# Changing a nanobody against a bacterial DUSAM domain-containing protein

Our target was a bacterial DUSAM domain-containing protein: MPEHRTWHEIRELNRRVTDLGEPLVLTDENRALLTNTASEVAITPREVTQALQDDVSAAALLKEIAKRIRVGSRRLSRAITEAIKHQEAGDLDAARAPFLELLNVEVVPFYRELAQVQLDALDEP

Our starting nanobody, numbered sequentially along its chain, was: QLQLVESGGGLVQAGGSMRLSCAASRNIFDFYMGWHRQAPGKQRELVAKILARSTDYADSVKGRFTISRDNTKNTVYLQMNSLKVEDTAVYYCAAIDIPDGDYYWGQGTQVTVSS

In silico complex, binder last:
């Protein structure tokens, strides 16, 4: 079972910067937050290094991190909802399909791991 | 906001069974749902968690406890079998919002296992 992830801080920072227009200040704390969270959503260290060269690209990095979390969460939610409908109908092959489709497009390891755990649970007798 | 209400606790003889329920105020498809417990003088510990079909358990309860959900009732259950005195604790229902990591807790229900 994957460990619970806590992305509250990065999503709150994105809300303040992107939605409320606050300047992104590249303190040591914010640099670490961006760097660590980027790695969790499959953004390479080279991309992070390049993004942290200036405030504009750093804000774009922040926005991309938040987007991957939001899109991945919603993709997983849809897959779970569809799978439950098929499970309740007794069609386990159809219940697997949403998770297989997720694995074809999702890059974020946490969401991929959760989808795989669901597939494994469906395959157990 | 998500509100959680536990029920089903009480007094039970060692070796007995008990089923806890956790009713949620809305659908819980997107939440890790779980049960935690806190014995007197100890820290709160995870007992069981569920996301969709995937379940996980603390080693101390594997094979004896079963977490399940009824999506039509927005309810999560903990079936506790072969109860031991050391299972005595306040049991808390928990829900974790996956993207934000925010915890939502119920008020807890006391389970007392007598020898």
């Amino acid at each position: 079972m994957p460990e619970h992830r806590t992305w509250h801080e990065i999503r709150e920072l994105n809300r303040r910067v992107t939605d409320l227009g606050e300047p992104l200040v590249l303190t040591d704390e914010n640099r670490a937050l961006l760097t660590n969270t980027a790695s969790e959503v499959a953004i390479t260290p080279r991309e992070v290094t390049q993004a942290l060269q200036d405030d504009v690209s750093a804000a774009a990095l922040l926005k991309e991190i938040a987007k991957r979390i939001r899109v991945g969460s919603r993709r997983l939610s849809r897959a779970i909802t569809e799978a439950i409908k098929h499970q309740e109908a007794g069609d386990l092959d159809a219940a697997r399909a949403p998770f297989l489709e997720l694995l074809n497009v999702e890059v974020v390891p946490f969401y991929r791991e959760l989808a795989q755990v669901q597939l494994d649970a469906l395959d157990e007798p | 906001q998500l509100q959680l209400v536990e029920s089903g606790g009480g007094l039970v003889q060692a070796g007995g069974s008990m089923r806890l329920s956790c009713a949620a105020s809305r659908n819980i498809f997107d939440f890790y749902m779980g049960w935690h417990r806190q014995a007197p003088g100890k820290q709160r510990e995870l007992v069981a968690k569920i996301l969709a079909r995937s379940t996980d358990y603390a080693d101390s309860v594997k094979g004896r406890f079963t977490i399940s959900r009824d999506n039509t009732k927005n309810t999560v259950y903990l079936q506790m079998n072969s109860l031991k005195v050391e299972d005595t604790a306040v049991y808390y229902c928990a829900a974790i919002d996956i993207p934000d990591g925010d915890y939502y807790w119920g008020q807890g229900t006391q389970v007392t296992v007598s020898s």

Every structure and outcome here was a computer prediction, untested by experiment.

## Mutant 1

We began with two changes in the binder's CDR3 loop, isoleucine 96 to leucine and aspartate 100 to asparagine. Ile96 had grazed target His4, and Asp100 had formed a salt bridge with target Arg11. Predicted binding was impaired relative to the starting design, our parent. No reliable pose emerged. Losing the charge pair may have hurt, but the two changes could not be separated.

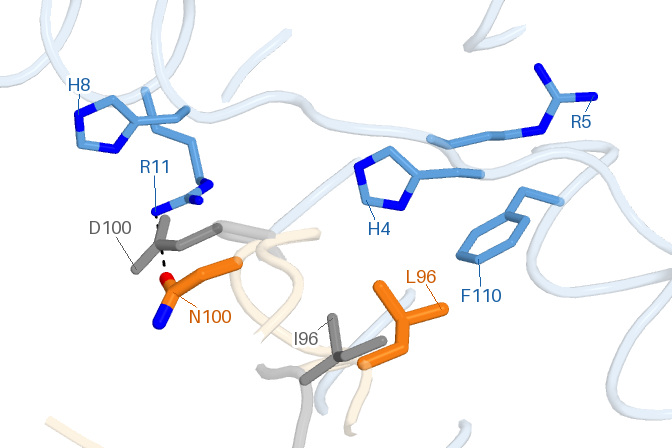
Isoleucine 96 to leucine and aspartate 100 to asparagine near target His4 and Arg11, with old side chains gray, new ones orange and target residues blue. Dashes in these pictures mark polar contacts in a single prediction; the description keeps to bonds found in a majority of the models.

## Mutant 2

In CDR1 came aspartate 30 to tyrosine, where the aspartate had hydrogen-bonded to Ser77 on a target helix. Modelled affinity sank below the parent's. The binder could not be placed with confidence, perhaps because the ring was too bulky there.

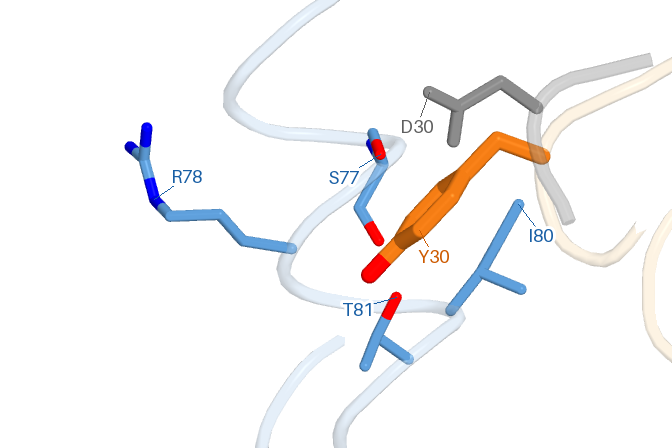
Aspartate 30 to tyrosine, laid onto the parent's pose, near target Ser77 and Thr81.

## Mutant 3

Next were tyrosine 32 to tryptophan in CDR1 and proline 99 to serine in CDR3. The old residues had rested on target Leu114 and Arg11, respectively. The computed interaction lost strength against the parent. With no dependable pose, there were no contacts to tell us which change mattered.

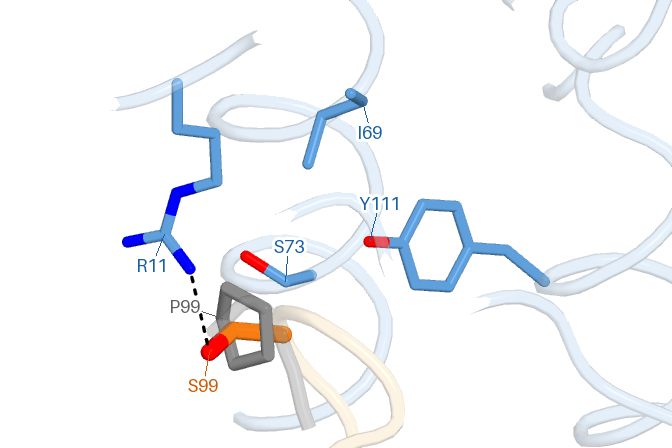
Proline 99 to serine near target Arg11 and Ser73.

## Mutant 4

In CDR2, arginine 53 to aspartate replaced a residue that touched target Leu122 and hydrogen-bonded to Gln87 and, through its backbone, Gln118. With this change, expected affinity fell. No convincing pose formed; a short acid plausibly lacked the reach or charge that suited this spot.

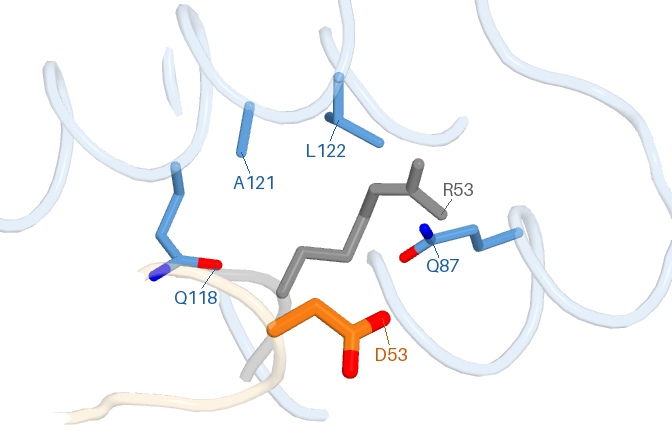
Arginine 53 to aspartate near target Gln87, Gln118 and Leu122.

## Mutant 5

Back in CDR3, we had aspartate 100 to threonine and glycine 101 to arginine. Asp100 had paired with target Arg11, while Gly101 had only brushed target His4 and Arg5. Predicted binding was greatly improved, and this mutant became the parent.

Thr100 gave up the salt bridge but stayed against Arg11, and its backbone hydrogen-bonded to target Thr6 and the backbones of Trp7 and His8. Arg101 lay against target His4, Trp7 and Phe110, bonded to the Arg5 backbone and formed a salt bridge with Glu40. Binder Asp102 also gained a bond to target Thr6, although binder Arg53 let go of target Gln118 and Leu122. The pair probably helped by fastening CDR3 to the target's N-terminal loop.

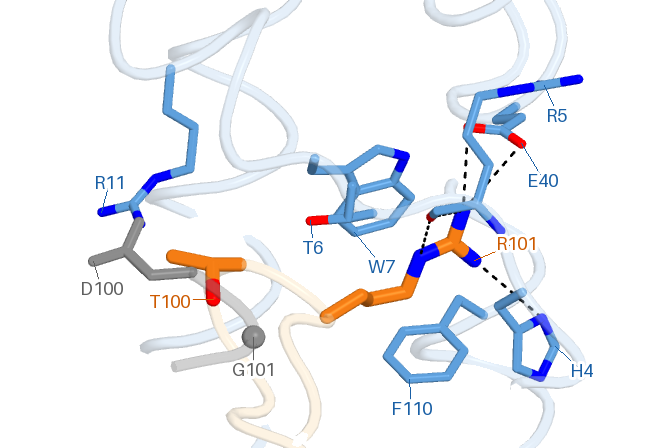
Aspartate 100 to threonine and glycine 101 to arginine near target Thr6, Trp7, Arg11 and Glu40.

## Mutant 6

Then came arginine 101 to tryptophan, at the residue that lay among the target's rings and reached its Glu40. Computed affinity dropped below the parent's. The tryptophan touched target Trp7 and Phe110 and hydrogen-bonded to Tyr111, but the salt bridge vanished, the pose shifted, and binder Tyr32 and Leu51 left target Leu114. Aromatic packing apparently could not replace a flexible side chain with a charged tip.

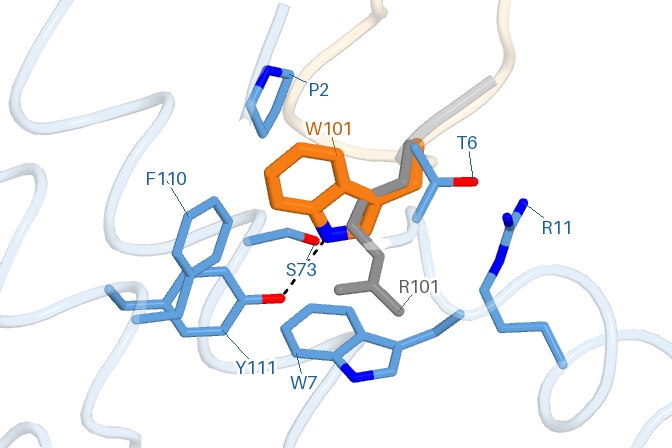
Arginine 101 to tryptophan, with the parent laid onto the new pose, near target Trp7, Phe110 and Tyr111.

## Mutant 7

Next door, threonine 100 to leucine altered the residue whose backbone held target Thr6, Trp7 and His8. The modelled interaction lost a great deal of the parent's strength. Leucine still met target Arg11, but those backbone bonds disappeared, suggesting that the side chain influenced how the main chain sat.

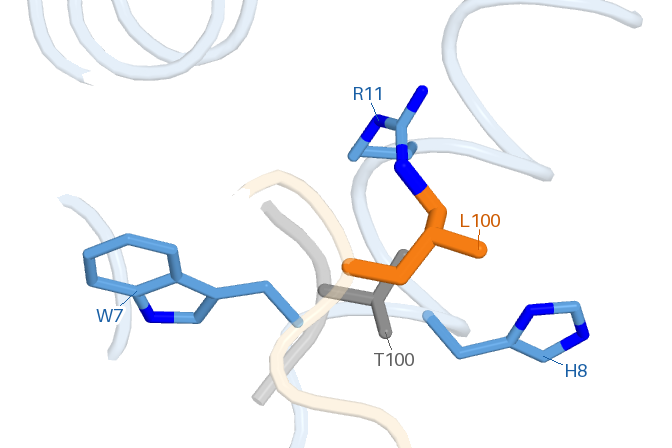
Threonine 100 to leucine near target Trp7, His8 and Arg11.

## Mutant 8

Aspartate 30 to serine came with threonine 100 to isoleucine. The old residues had bonded to the target's Ser77 and N-terminal segment, respectively. With both changes, predicted affinity fell steeply. Ser30 made no lasting contact, while Ile100 kept the bonds to target Trp7 and His8 but lost Thr6. Either loss could have contributed.

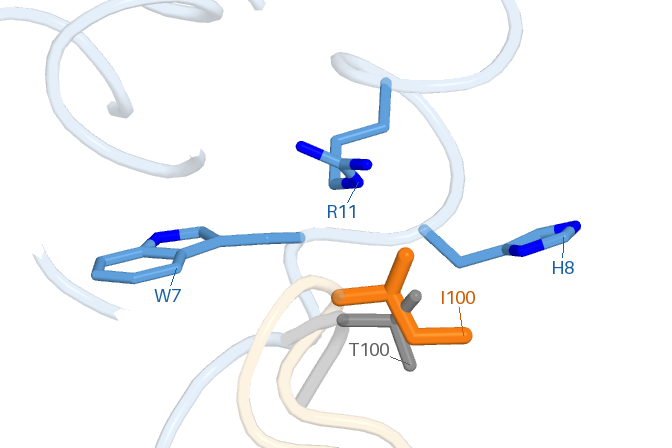
Threonine 100 to isoleucine near target Trp7, His8 and Arg11.

## Mutant 9

Aspartate 30 to tyrosine returned on the current parent, again replacing the partner of target Ser77. Computed binding was severely impaired. The tyrosine leaned on target Ile80 and hydrogen-bonded to Thr81, apparently a poor exchange for a compact polar contact with Ser77.

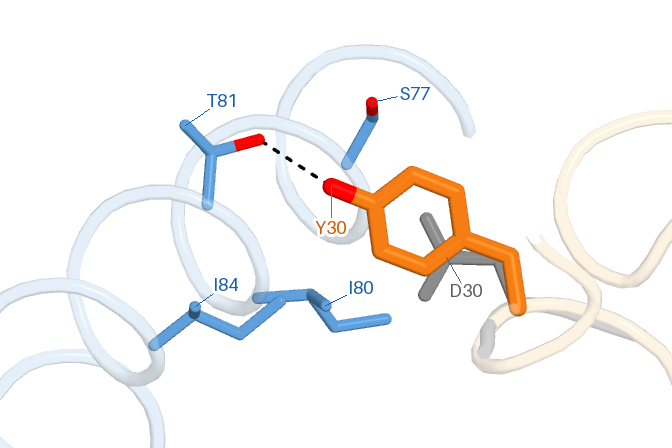
Aspartate 30 to tyrosine, with the parent laid onto the new pose, near target Ser77, Ile80 and Thr81.

## Mutant 10

Now threonine 100 to isoleucine came alone, at the link to target Thr6, Trp7 and His8. Expected affinity sank far below the parent's. This time only packing against target Arg11 survived. Isoleucine branches as threonine does, so threonine's smaller size or its hydroxyl was probably what mattered.

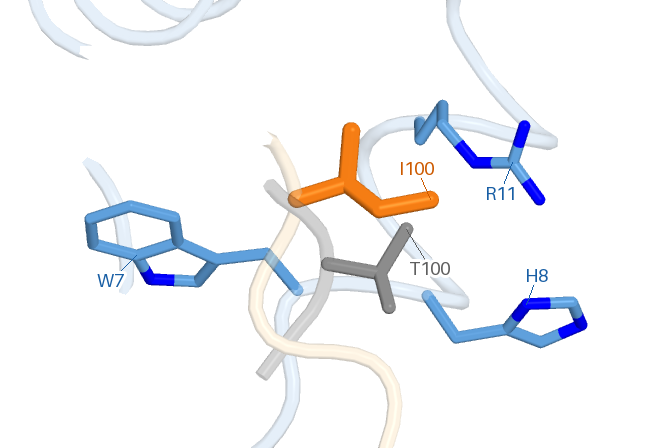
Threonine 100 to isoleucine beside target Trp7, His8 and Arg11.

## Mutant 11

Isoleucine 98 to valine shortened a CDR3 side chain lying against target Phe110 and Leu114. The predicted interaction was weaker than the parent's. Valine touched target Tyr111 instead, and was probably too short to span that hydrophobic patch.

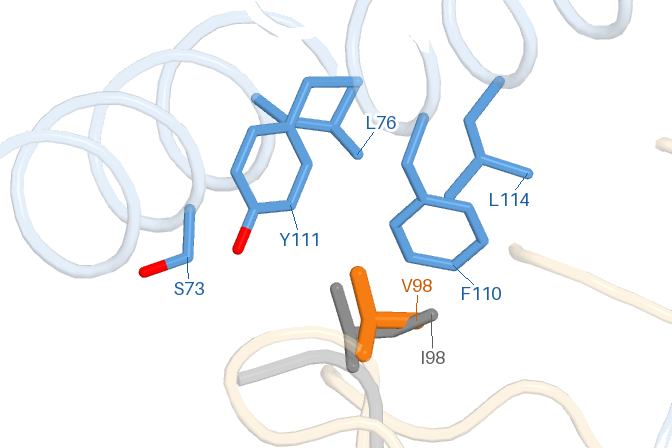
Isoleucine 98 to valine near target Phe110, Tyr111 and Leu114.

## Mutant 12

Alanine 52 to leucine, in CDR2, accompanied arginine 101 to proline. Ala52 had touched target Ile80, and Arg101 had held the target's N-terminal loop and Glu40. With this pair, modelled affinity fell sharply. No trustworthy pose remained. Proline could not supply arginine's charge, and leucine may have crowded Ile80, but neither was tested alone.

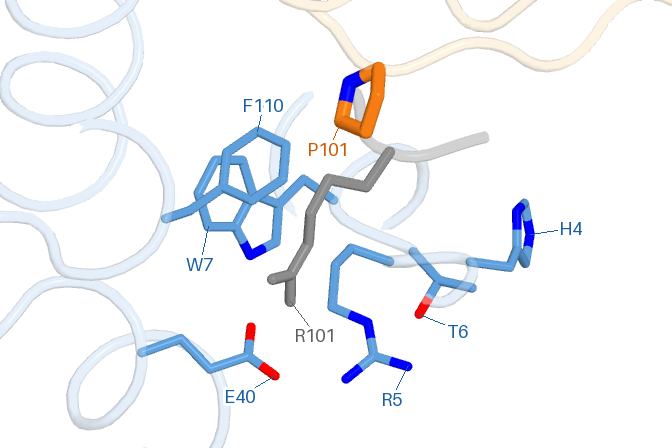
Arginine 101 to proline near target His4, Trp7 and Glu40.

## Mutant 13

Tyrosine 103 to tryptophan enlarged a CDR3 ring resting on target Pro2. Predicted binding was essentially unchanged, and the parent stayed. Tryptophan merely skimmed target Glu3, so the Pro2 contact probably contributed little.

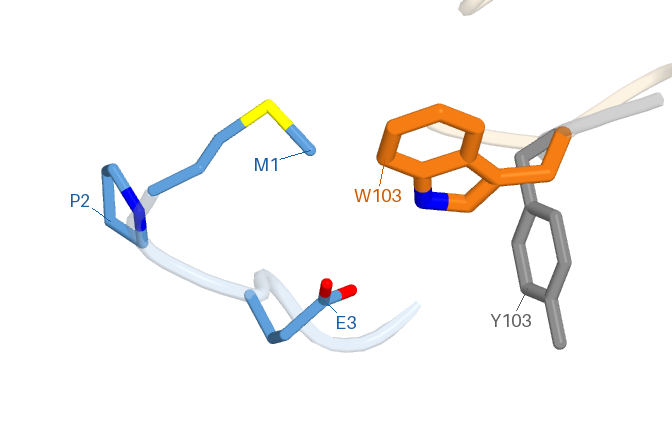
Tyrosine 103 to tryptophan near target Pro2 and Glu3.

## Mutant 14

Aspartate 102 to tyrosine replaced a CDR3 residue that hydrogen-bonded to target Thr6 and touched His8. Computed affinity dropped below the parent's. Tyrosine only brushed Thr6, so the likely cost was one of the ties to the N-terminal loop.

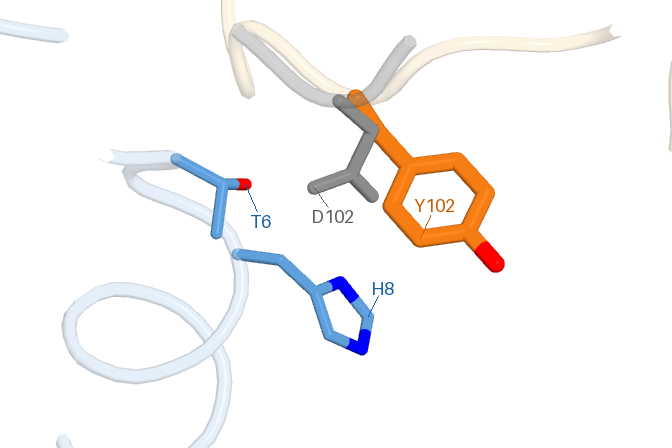
Aspartate 102 to tyrosine near target Thr6 and His8.

## Mutant 15

Proline 99 to glutamate changed a CDR3 residue sitting against target Ser73. The modelled interaction gained strength over the parent, and the change was carried forward. Glutamate kept Ser73 and formed a salt bridge with target Arg11, the former partner of binder Asp100. Binder Ile98 also traded target Phe110 for Leu76 and a backbone bond to Tyr111. Restoring a charge pair likely helped, as may freeing the backbone from proline's ring.

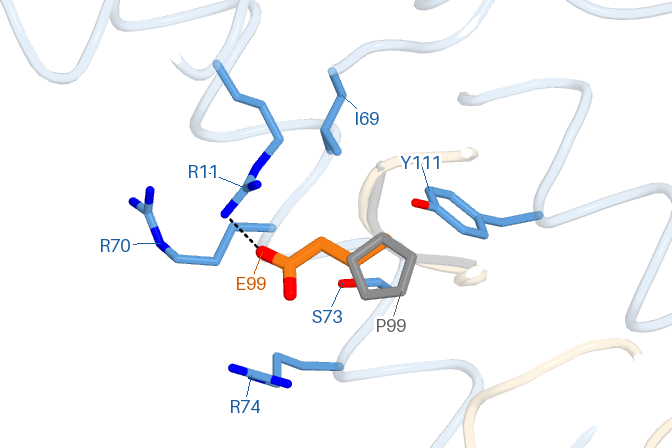
Proline 99 to glutamate near target Arg11, Ser73 and Tyr111.

## Mutant 16

Phenylalanine 31 to tyrosine added a hydroxyl to a CDR1 residue with no persistent target contact. With it, expected affinity held steady, and the parent was retained. Tyrosine found no partner either, which probably explained the indifference.

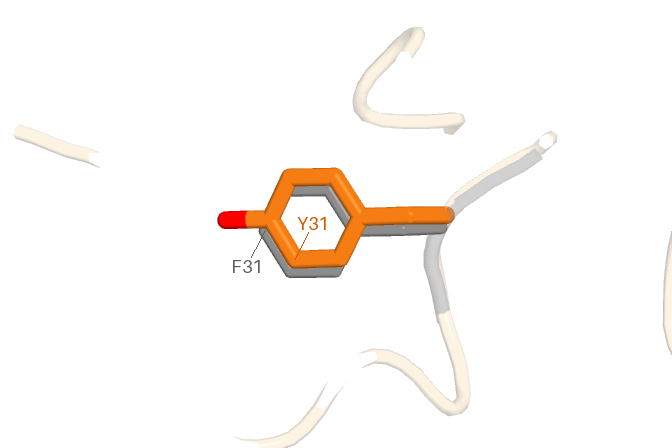
Phenylalanine 31 to tyrosine, with no target residue close enough to draw.

## Mutant 17

In CDR2 came serine 54 to alanine, where serine had lightly touched target Val117, Gln118 and Ala121. Predicted binding was improved, making this the parent. Alanine settled against Gln118; a methyl group may have suited this helix face better than a hydroxyl with no target bond to make.

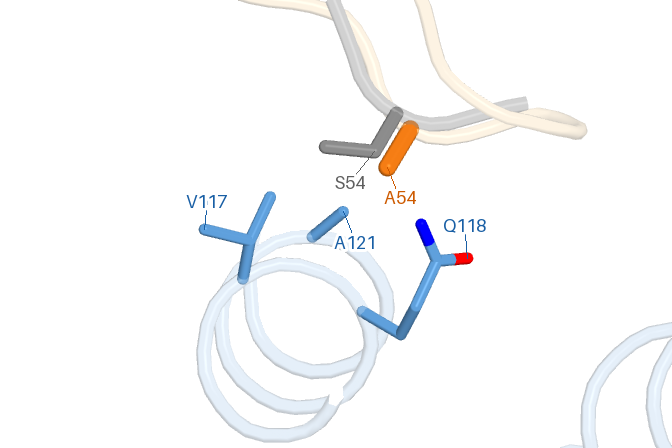
Serine 54 to alanine near target Val117, Gln118 and Ala121.

## Mutant 18

Aspartate 30 to asparagine removed the charge from the partner of target Ser77. Modelled affinity stayed about level with the parent's, and the change was not kept. Asparagine preserved the hydrogen bond, suggesting that shape and bonding mattered more here than charge.

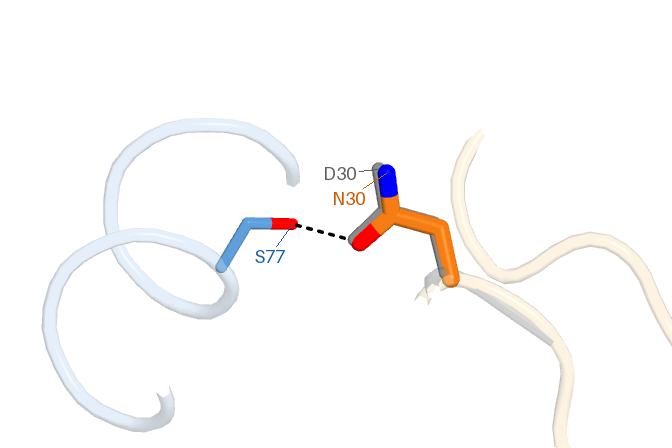
Aspartate 30 to asparagine beside target Ser77.

## Mutant 19

Leucine 51 to glutamine altered a CDR2 residue that touched target Ile80 and Leu114 and bonded through its backbone to Gln118. The computed interaction lost strength against the parent. Glutamine kept Leu114 and the backbone bond but lost Ile80, probably because a polar amide suited that greasy surface less well.

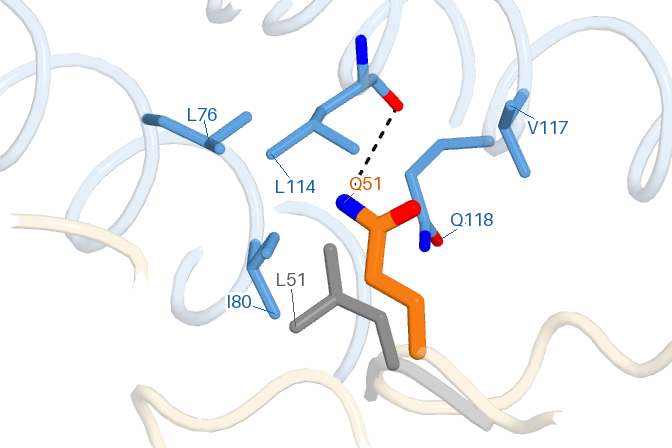
Leucine 51 to glutamine near target Ile80, Leu114 and Gln118.

## What this target wanted

The best design was mutant 17, predicted to bind far better than the start. It carried serine 54 to alanine, proline 99 to glutamate, aspartate 100 to threonine and glycine 101 to arginine.

Its sequence was: QLQLVESGGGLVQAGGSMRLSCAASRNIFDFYMGWHRQAPGKQRELVAKILARATDYADSVKGRFTISRDNTKNTVYLQMNSLKVEDTAVYYCAAIDIETRDYYWGQGTQVTVSS

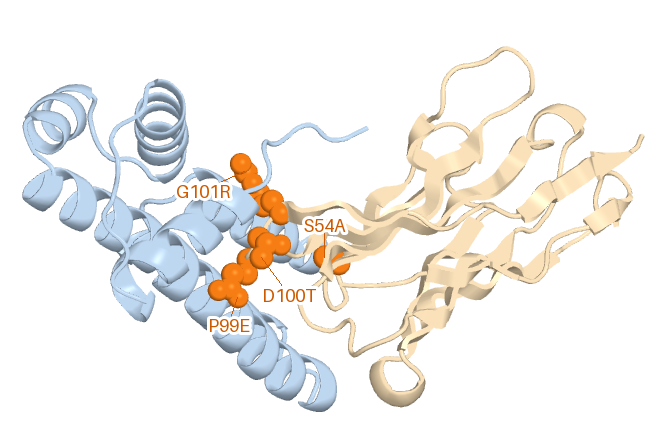
The final complex, with the target pale blue, the binder pale orange and side chains that differed from the start as orange spheres.

So what did the predictions favor? Above all, they favored a CDR3 fastened along the target's N-terminal segment. That meant a small, polar threonine at 100 with its backbone bonded to the target, an arginine at 101 reaching past aromatic rings to target Glu40, a glutamate at 99 facing target Arg11, and an aspartate at 102 for target Thr6.

On the helices, they favored hydrophobic side chains of matching size, with binder Leu51 and Ile98 around target Leu114 and a small Ala54 against target Gln118. Position 30 did best with aspartate or asparagine bonded to target Ser77, while 31 and 103 tolerated the aromatic swaps tried.

They argued against leucine or isoleucine at binder position 100, large rings at 30, 101 or 102, a shorter side chain at 98, a polar one at 51 and, on the starting design, an acid at 53.